Biochemist: The target is a NIPSNAP domain-containing protein from Pseudomonadota, possibly just one domain, and the binder is a nanobody, numbered sequentially along its chain.

Target: MIVEMRTYSLTPGSVSKWLRLYEEKGFPVHKEILGNLIGYFHTEIGDVNEVIHMWGYESFEDRQQRRAQLAKHADWQAFLADALPILQTQQIKILSCATFSPIR

Starting nanobody: QVQLQESGGGLVQPGGSLRLSCAASGSTFRIDDSGWYRQAPGKQRELVAAIISDGSTKYADSVKGRFTISRDNAKNTVYLQMNSLKPEDTAVYYCTADLAYLDAAYWGQGTQVTVSS

Folding the sequences together gives this model.
């Protein structure tokens, strides 16, 4: 399993707005298509305008196939139209699991 | 709508070189993370090379030292330089790209690369 960690920096003060929008319009289709949400977090102390989410995939090929389905989905496209004005930057890391990790 | 178009495929002798190009058109979004995959007849599609937003690259072991992925942000284009080609490199090569800030991927139609004597 590989793990994708996505860190989004949002417009200041918009984390609650992002989480409501995502839960209502983005998460159902995102979860349905990607399938393996490891966790979805927002910063309590530190860079407080960030959300961090992690998704598991079987392989790079599995990741690209699922994300291609997402690109075609009308609900995902509609979510992005509302969400992109709030999103300032993103950072992405693709991780391998250590043998001792409880998530592997 | 976003369209990825590959070019530069063809027939080449063993030891030869090809340069593949993948251009994104019909979009206001930049190419971000991108890559090249290949599929030989009867096989699953496999990663060949990837380049991510910070410029970091990854290569399949079978192509390391022979293939180089690069990106031209001004042209919104990704390249794959393929040197020292082998018959085993024969496949349809597909470009894939994320567009900036979308958690979604796009694929091109594919370009045939054939390496034969």
């Amino acid at each position: 399993m590989i793990v994708e960690m996505r860190t989004y920096s949002l417009t200041p003060g918009s984390v609650s707005k992002w989480l409501r929008l995502y839960e209502e319009k983005g998460f159902p289709v995102h979860k349905e298509i990607l399938g393996n949400l490891i966790g979805y977090f927002h910063t309590e102390i530190g860079d407080v305008n960030e959300v961090i989410h992690m998704w598991g995939y079987e392989s790079f090929e599995d990741r690209q196939q699922r994300r291609a389905q997402l690109a075609k989905h009308a609900d995902w496209q509609a979510f992005l139209a509302d969400a992109l004005p709030i999103l300032q930057t993103q950072q992405i890391k693709i991780l391998s699991c250590a043998t001792f990790s409880p998530i592997r | 709508q976003v369209q990825l178009q590959e070019s530069g495929g063809g027939l080449v002798q063993p030891g030869g070189s090809l340069r593949l190009s993948c251009a994104a058109s019909g979009s206001t979004f930049r190419i971000d993370d991108s890559g090249w995959y290949r599929q030989a007849p009867g096989k699953q599609r496999e990663l060949v090379a990837a380049i991510i937003s910070d410029g970091s690259t990854k290569y399949a072991d079978s192509v390391k030292g022979r293939f180089t992925i690069s990106r031209d942000n001004a042209k919104n284009t990704v390249y794959l330089q393929m040197n020292s080609l082998k018959p085993e490199d024969t496949a349809v090569y597909y470009c894939t790209a994320d567009l900036a800030y979308l958690d979604a991927a796009y694929w091109g139609q594919g370009t045939q690369v054939t390496v034969s004597s």

What is the site like?

Structural biologist: Target helices supply Phe60, Arg63, Gln64, Arg67, Leu80 and Leu84, beside strands bearing Glu4, Arg6, Gln90 and Ile92. All structures and outcomes here are computed, not measured. Each step is compared with the reference, the best design so far.

Biochemist: What does A105N do, in CDR3?

Structural biologist: The modelled interaction gets weaker. Ala105 rests against target Arg67 and shares a backbone hydrogen bond with it. The variant has no reliable pose, but room may be limited there.

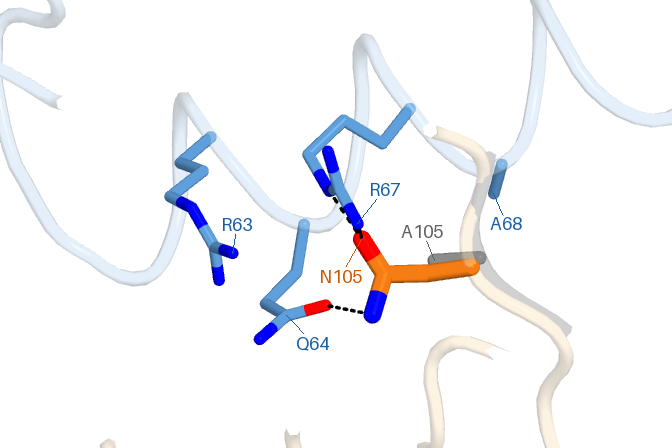
A105N beside target Arg67 and Ala68, with the old side chain gray, the new orange and target residues blue. Only one of the repeated predictions is pictured each time, with dashes for its possible hydrogen bonds; the text counts only contacts that most of the models share.

Biochemist: And K58M+T96L?

Structural biologist: Predicted binding weakens. CDR2's Lys58 lies against target Phe60, and CDR3's Thr96 hydrogen-bonds to target Gln64. Leucine lacks that hydroxyl, but the pose is uncertain and either substitution could be responsible.

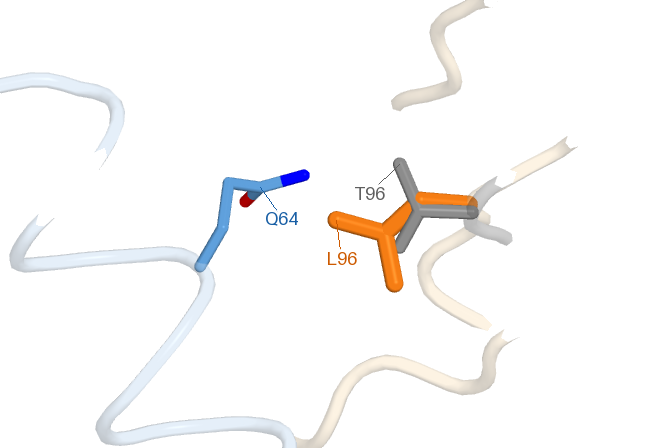
T96L beside target Gln64.

Biochemist: What about D98K in CDR3?

Structural biologist: The modelled interaction gets much weaker, with no dependable pose. Asp98 forms salt bridges with target Arg63 and Arg67, which would presumably repel lysine.

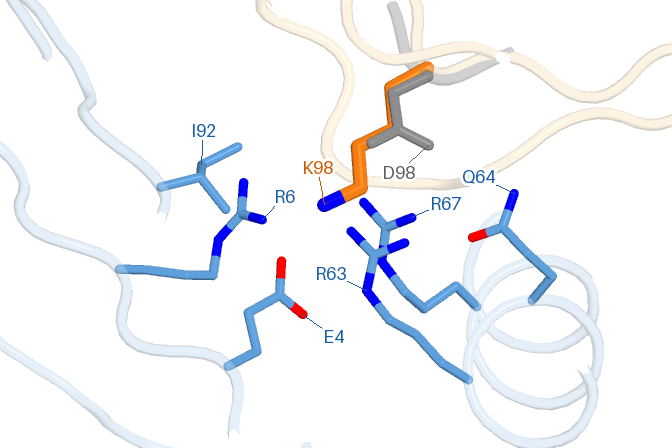
D98K laid onto the reference pose, near target Arg6, Arg63 and Arg67.

Biochemist: How does K58Y+L102I fare?

Structural biologist: It weakens the modelled interaction. Lys58 normally meets target Phe60, and CDR3's Leu102 meets target Leu80 and Leu84. With the new pose unresolved, this step alone cannot separate the effects.

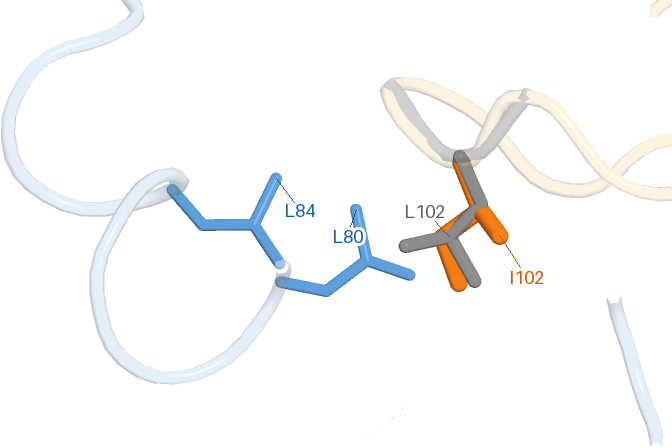
L102I beside target Leu80 and Leu84.

Biochemist: And D32N+D33S, in CDR1?

Structural biologist: Binding is predicted to be weaker. Asp32 hydrogen-bonds to target Gln90, while Asp33 only grazes target Arg63 and Ile92. Losing negative charge near arginines may matter, though no trustworthy pose emerges.

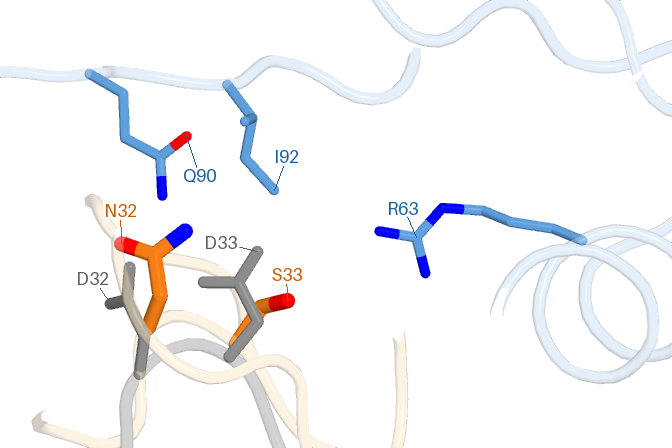
D32N+D33S near target Arg63, Gln90 and Ile92.

Biochemist: What happens with D103K in CDR3?

Structural biologist: The modelled interaction weakens sharply. Asp103, though close to target Glu4, pairs with target Arg6 and Arg67 and hydrogen-bonds to target His30. Lysine cannot be placed confidently; repulsion from the arginines is plausible.

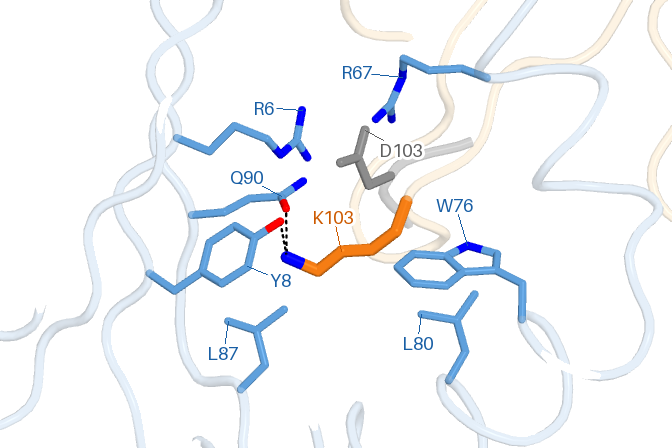
D103K near target Arg6, Tyr8 and Arg67.

Biochemist: And L102I alone?

Structural biologist: Predicted strength is about the same. Isoleucine, also hydrophobic, keeps the contacts with target Leu80 and Leu84. That points to K58Y as the likelier problem in the earlier pair.

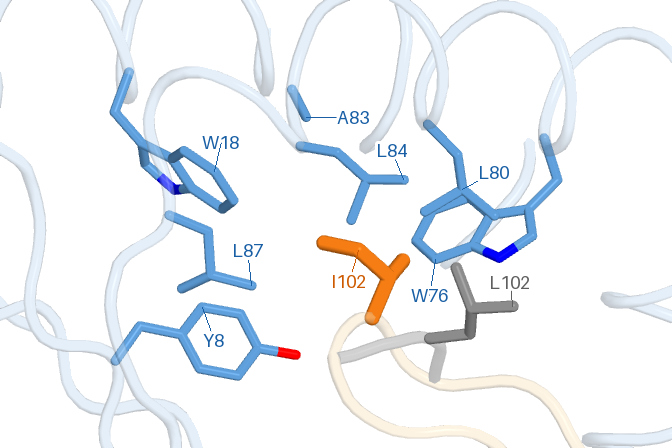
L102I among target Trp76, Leu80, Leu84 and Leu87.

Biochemist: What about T96L+Y106M?

Structural biologist: The modelled interaction gets weaker, and the pose is unclear. Thr96's hydrogen bond to target Gln64 is again impossible, and CDR3's Tyr106 gives up the ring that touches target Ala71. Either loss could matter.

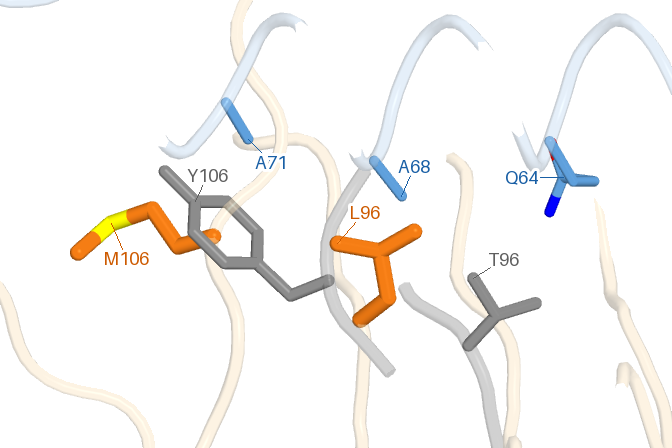
T96L+Y106M near target Gln64, Ala68 and Ala71.

Biochemist: And A105Y?

Structural biologist: Weaker predicted binding results, without a settled pose. Like asparagine, tyrosine outsizes the alanine lying against target Arg67, so crowding could explain both.

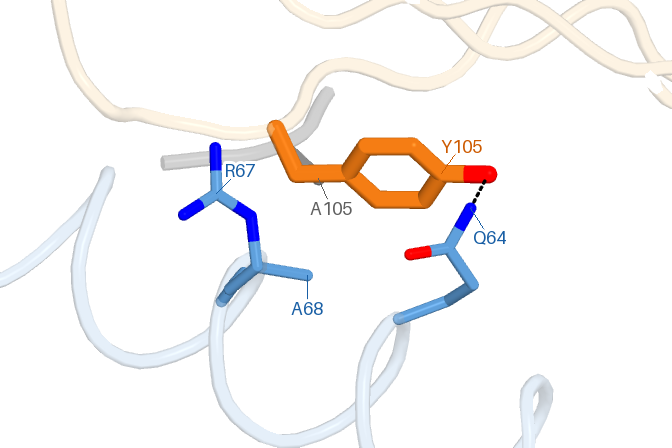
A105Y beside target Gln64, Arg67 and Ala68.

Biochemist: What does L102Q+D103P do?

Structural biologist: It makes the modelled interaction weaker. Glutamine puts a polar group where Leu102 meets the target's leucines, and proline removes Asp103's charge while constraining the loop. The pose is unreliable and the cause ambiguous.

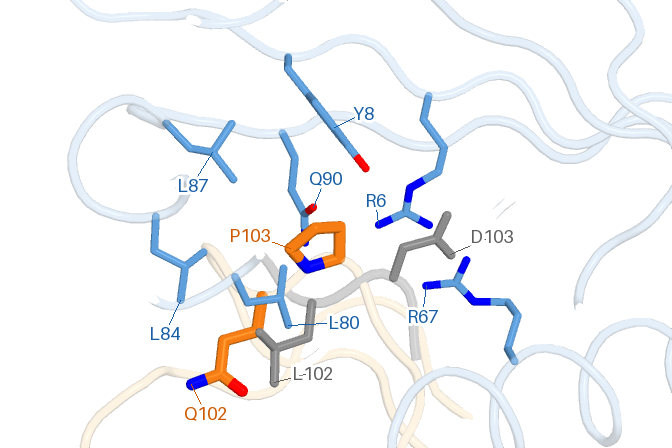
L102Q+D103P near target Arg6, Arg67, Leu80 and Leu84.

Biochemist: And D98E?

Structural biologist: The modelled interaction gets much stronger, making this the reference. Where Asp98 bridged target Arg63 and Arg67, Glu98 bridges Arg6 and Arg67 and hydrogen-bonds to target Gln90. Binder Asp33 gains a salt bridge to Arg67, and the backbones of binder Leu102 and Asp103 bond to Gln90 and Arg67 respectively. The longer acid seems to seat the loops better.

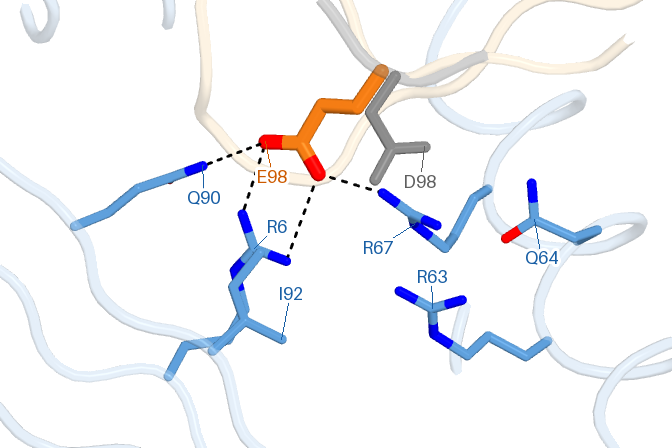
D98E among target Arg6, Arg63, Arg67 and Gln90.

Biochemist: How about Y101F+A105P in CDR3?

Structural biologist: Predicted binding becomes far weaker, with no convincing pose. Tyr101 lies against target Leu84, Leu87 and Gln90, and phenylalanine keeps its ring. Proline lacks an amide hydrogen and might disrupt Ala105's backbone bond with target Arg67, but its effect is not isolated.

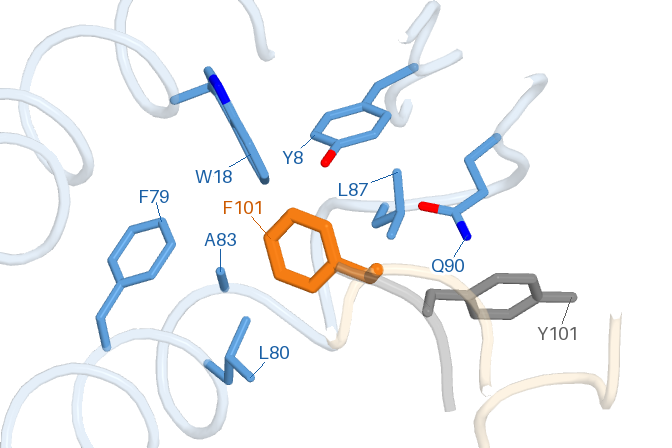
Y101F near target Leu80, Leu87 and Gln90.

Biochemist: And E98D+A105P?

Structural biologist: The modelled interaction is much weaker and the pose undetermined. This undoes the glutamate that reaches target Arg6 and Gln90, while again putting proline against target Arg67. Both may contribute.

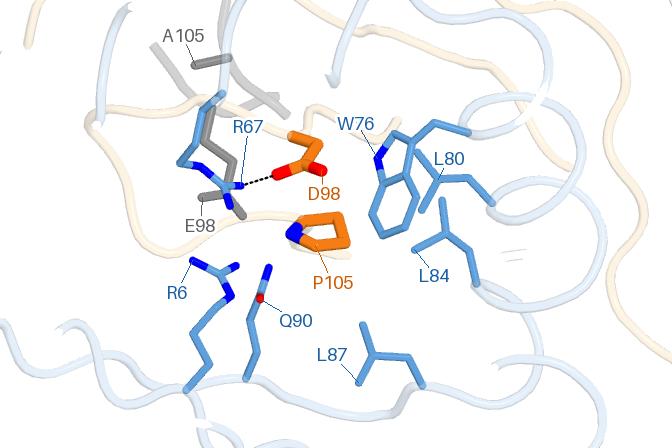
E98D+A105P near target Arg6, Arg67 and Gln90.

Biochemist: What about D103G?

Structural biologist: The modelled interaction is essentially unchanged, and the reference stays. Glycine keeps the backbone bond to target Arg67 but loses the side-chain contacts, including the salt bridges; binder Leu102 also loses a backbone bond to target Trp76. Relief from repulsion by target Glu4 may compensate. The acid looks dispensable, although lysine was poorly tolerated.

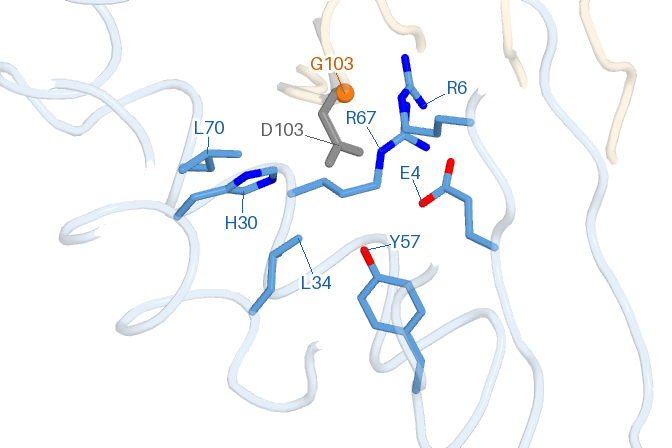
D103G near target Glu4, Arg6, His30 and Arg67.

Biochemist: And D33N?

Structural biologist: A large weakening is predicted. Asp33, despite nearby target Glu4, bridges target Arg63 and Arg67 and contacts Ile92; asparagine merely brushes Arg63 and Ile92. Binder Glu98 shifts from target Arg6 and Gln90 toward Arg63 and Glu4. The lost salt bridges apparently get no adequate replacement.

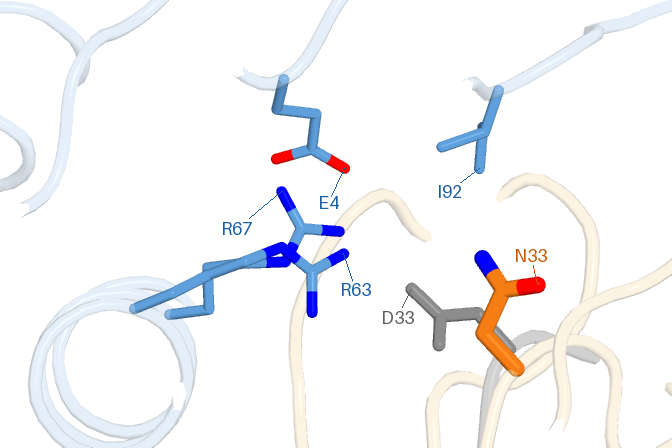
D33N near target Glu4, Arg63, Arg67 and Ile92.

Biochemist: How does E98D+Y106M do?

Structural biologist: The modelled interaction weakens. Asp98 still bridges target Arg6 and Arg67, but both it and binder Asp32 lack the reference's hydrogen bonds to target Gln90. Met106 loses tyrosine's contact with target Ala71. The drop is milder than with E98D+A105P, which casts suspicion on proline.

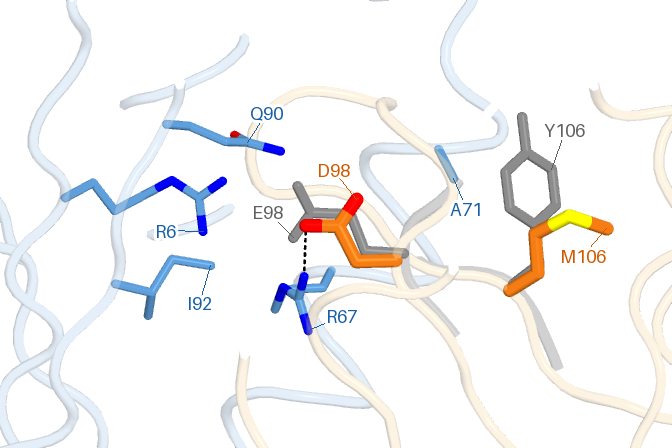
E98D+Y106M near target Arg6, Arg67, Ala71 and Gln90.

Biochemist: And D33Y+A100L?

Structural biologist: The modelled interaction gets stronger, and both substitutions enter the reference. Tyr33 trades salt bridges for packing against target Gln64, Ile92 and Ile94. In CDR3, Ala100 only skimmed target Leu84, whereas Leu100 rests on target Gln90. Binder Glu98 swaps target Arg6 for Arg63, nearing Glu4, and it and binder Asp32 lose their Gln90 bonds. Added packing, which Asn33 lacked, may outweigh the losses, but neither substitution earns sole credit.

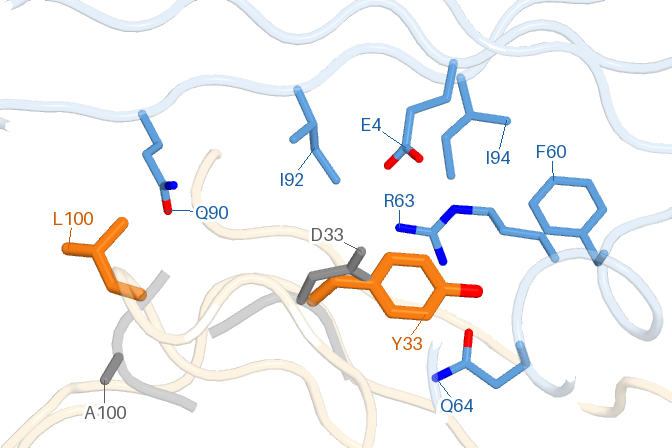
D33Y+A100L near target Gln64, Gln90, Ile92 and Ile94.

Biochemist: What about D32I+Y101F?

Structural biologist: Predicted binding strengthens, so this becomes the reference. Ile32, like the aspartate it replaces, has only marginal contact. Phe101 loses tyrosine's hydrogen bond to the backbone of target Gln88, but keeps its packing and adds target Thr89. Binder Glu98 regains target Arg6, and binder Asp103 meets target Leu80. These shifts do not reveal which substitution helps, though they suggest proline was the trouble in Y101F+A105P.

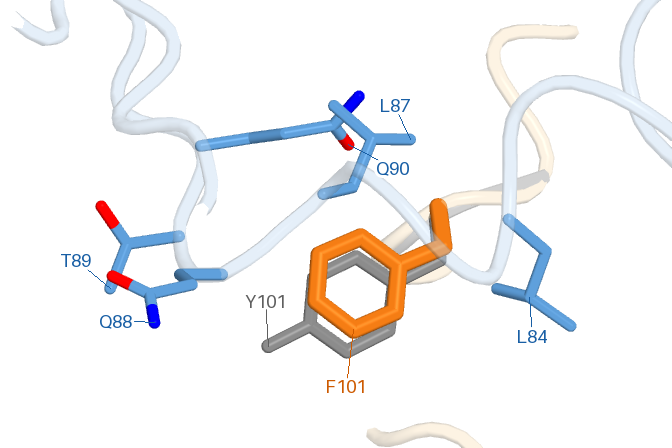
Y101F among target Leu84, Leu87, Gln88, Thr89 and Gln90.

Biochemist: And E98Q+L100F?

Structural biologist: The modelled interaction gets far weaker, with no credible pose. Neutral glutamine cannot keep Glu98's salt bridges to target Arg6, Arg63 and Arg67, and phenylalanine may crowd target Gln90, where Leu100 sits. Their shares are unknown.

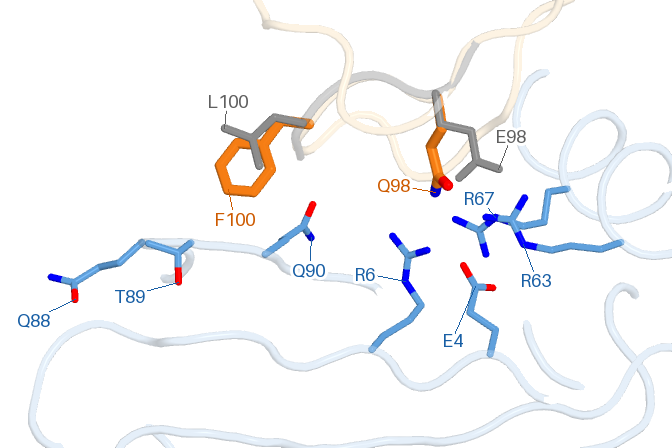
E98Q+L100F laid onto the reference pose, near target Arg6, Arg63, Arg67 and Gln90.

Biochemist: Which design is best overall?

Structural biologist: The one carrying D32I+D33Y+D98E+A100L+Y101F. Its modelled interaction is much stronger than the starting design's, and its interface is confidently predicted.

Final nanobody: QVQLQESGGGLVQPGGSLRLSCAASGSTFRIIYSGWYRQAPGKQRELVAAIISDGSTKYADSVKGRFTISRDNAKNTVYLQMNSLKPEDTAVYYCTAELLFLDAAYWGQGTQVTVSS

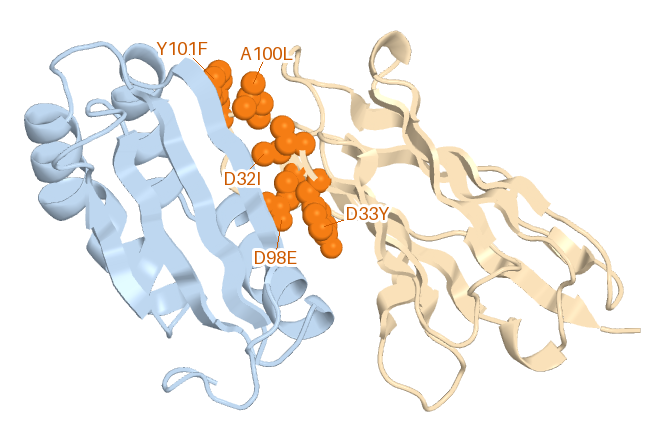
The final complex, target pale blue and binder pale orange, with side chains that differ from the start as orange spheres.

Biochemist: So what does this target want from a binder?

Structural biologist: Most clearly, the predictions favor glutamate at binder position 98, reaching target Arg6, Arg63 and Arg67. Around it they favor packing: an aromatic ring at 101 against target Leu84 and Leu87, leucine or isoleucine at 102, and, as pairs, Tyr33 with Leu100 and Ile32 with Phe101. They support keeping small Ala105 against target Arg67 and, less conclusively, binder Lys58, Thr96 and Tyr106. Framework Tyr37, Leu47 and Trp107, never varied, cover target Phe60, Glu61 and Gln64.

The predictions disfavor lysine at binder positions 98 or 103, larger side chains and probably proline at 105, and removing the charge at 33 without supplying packing in its place.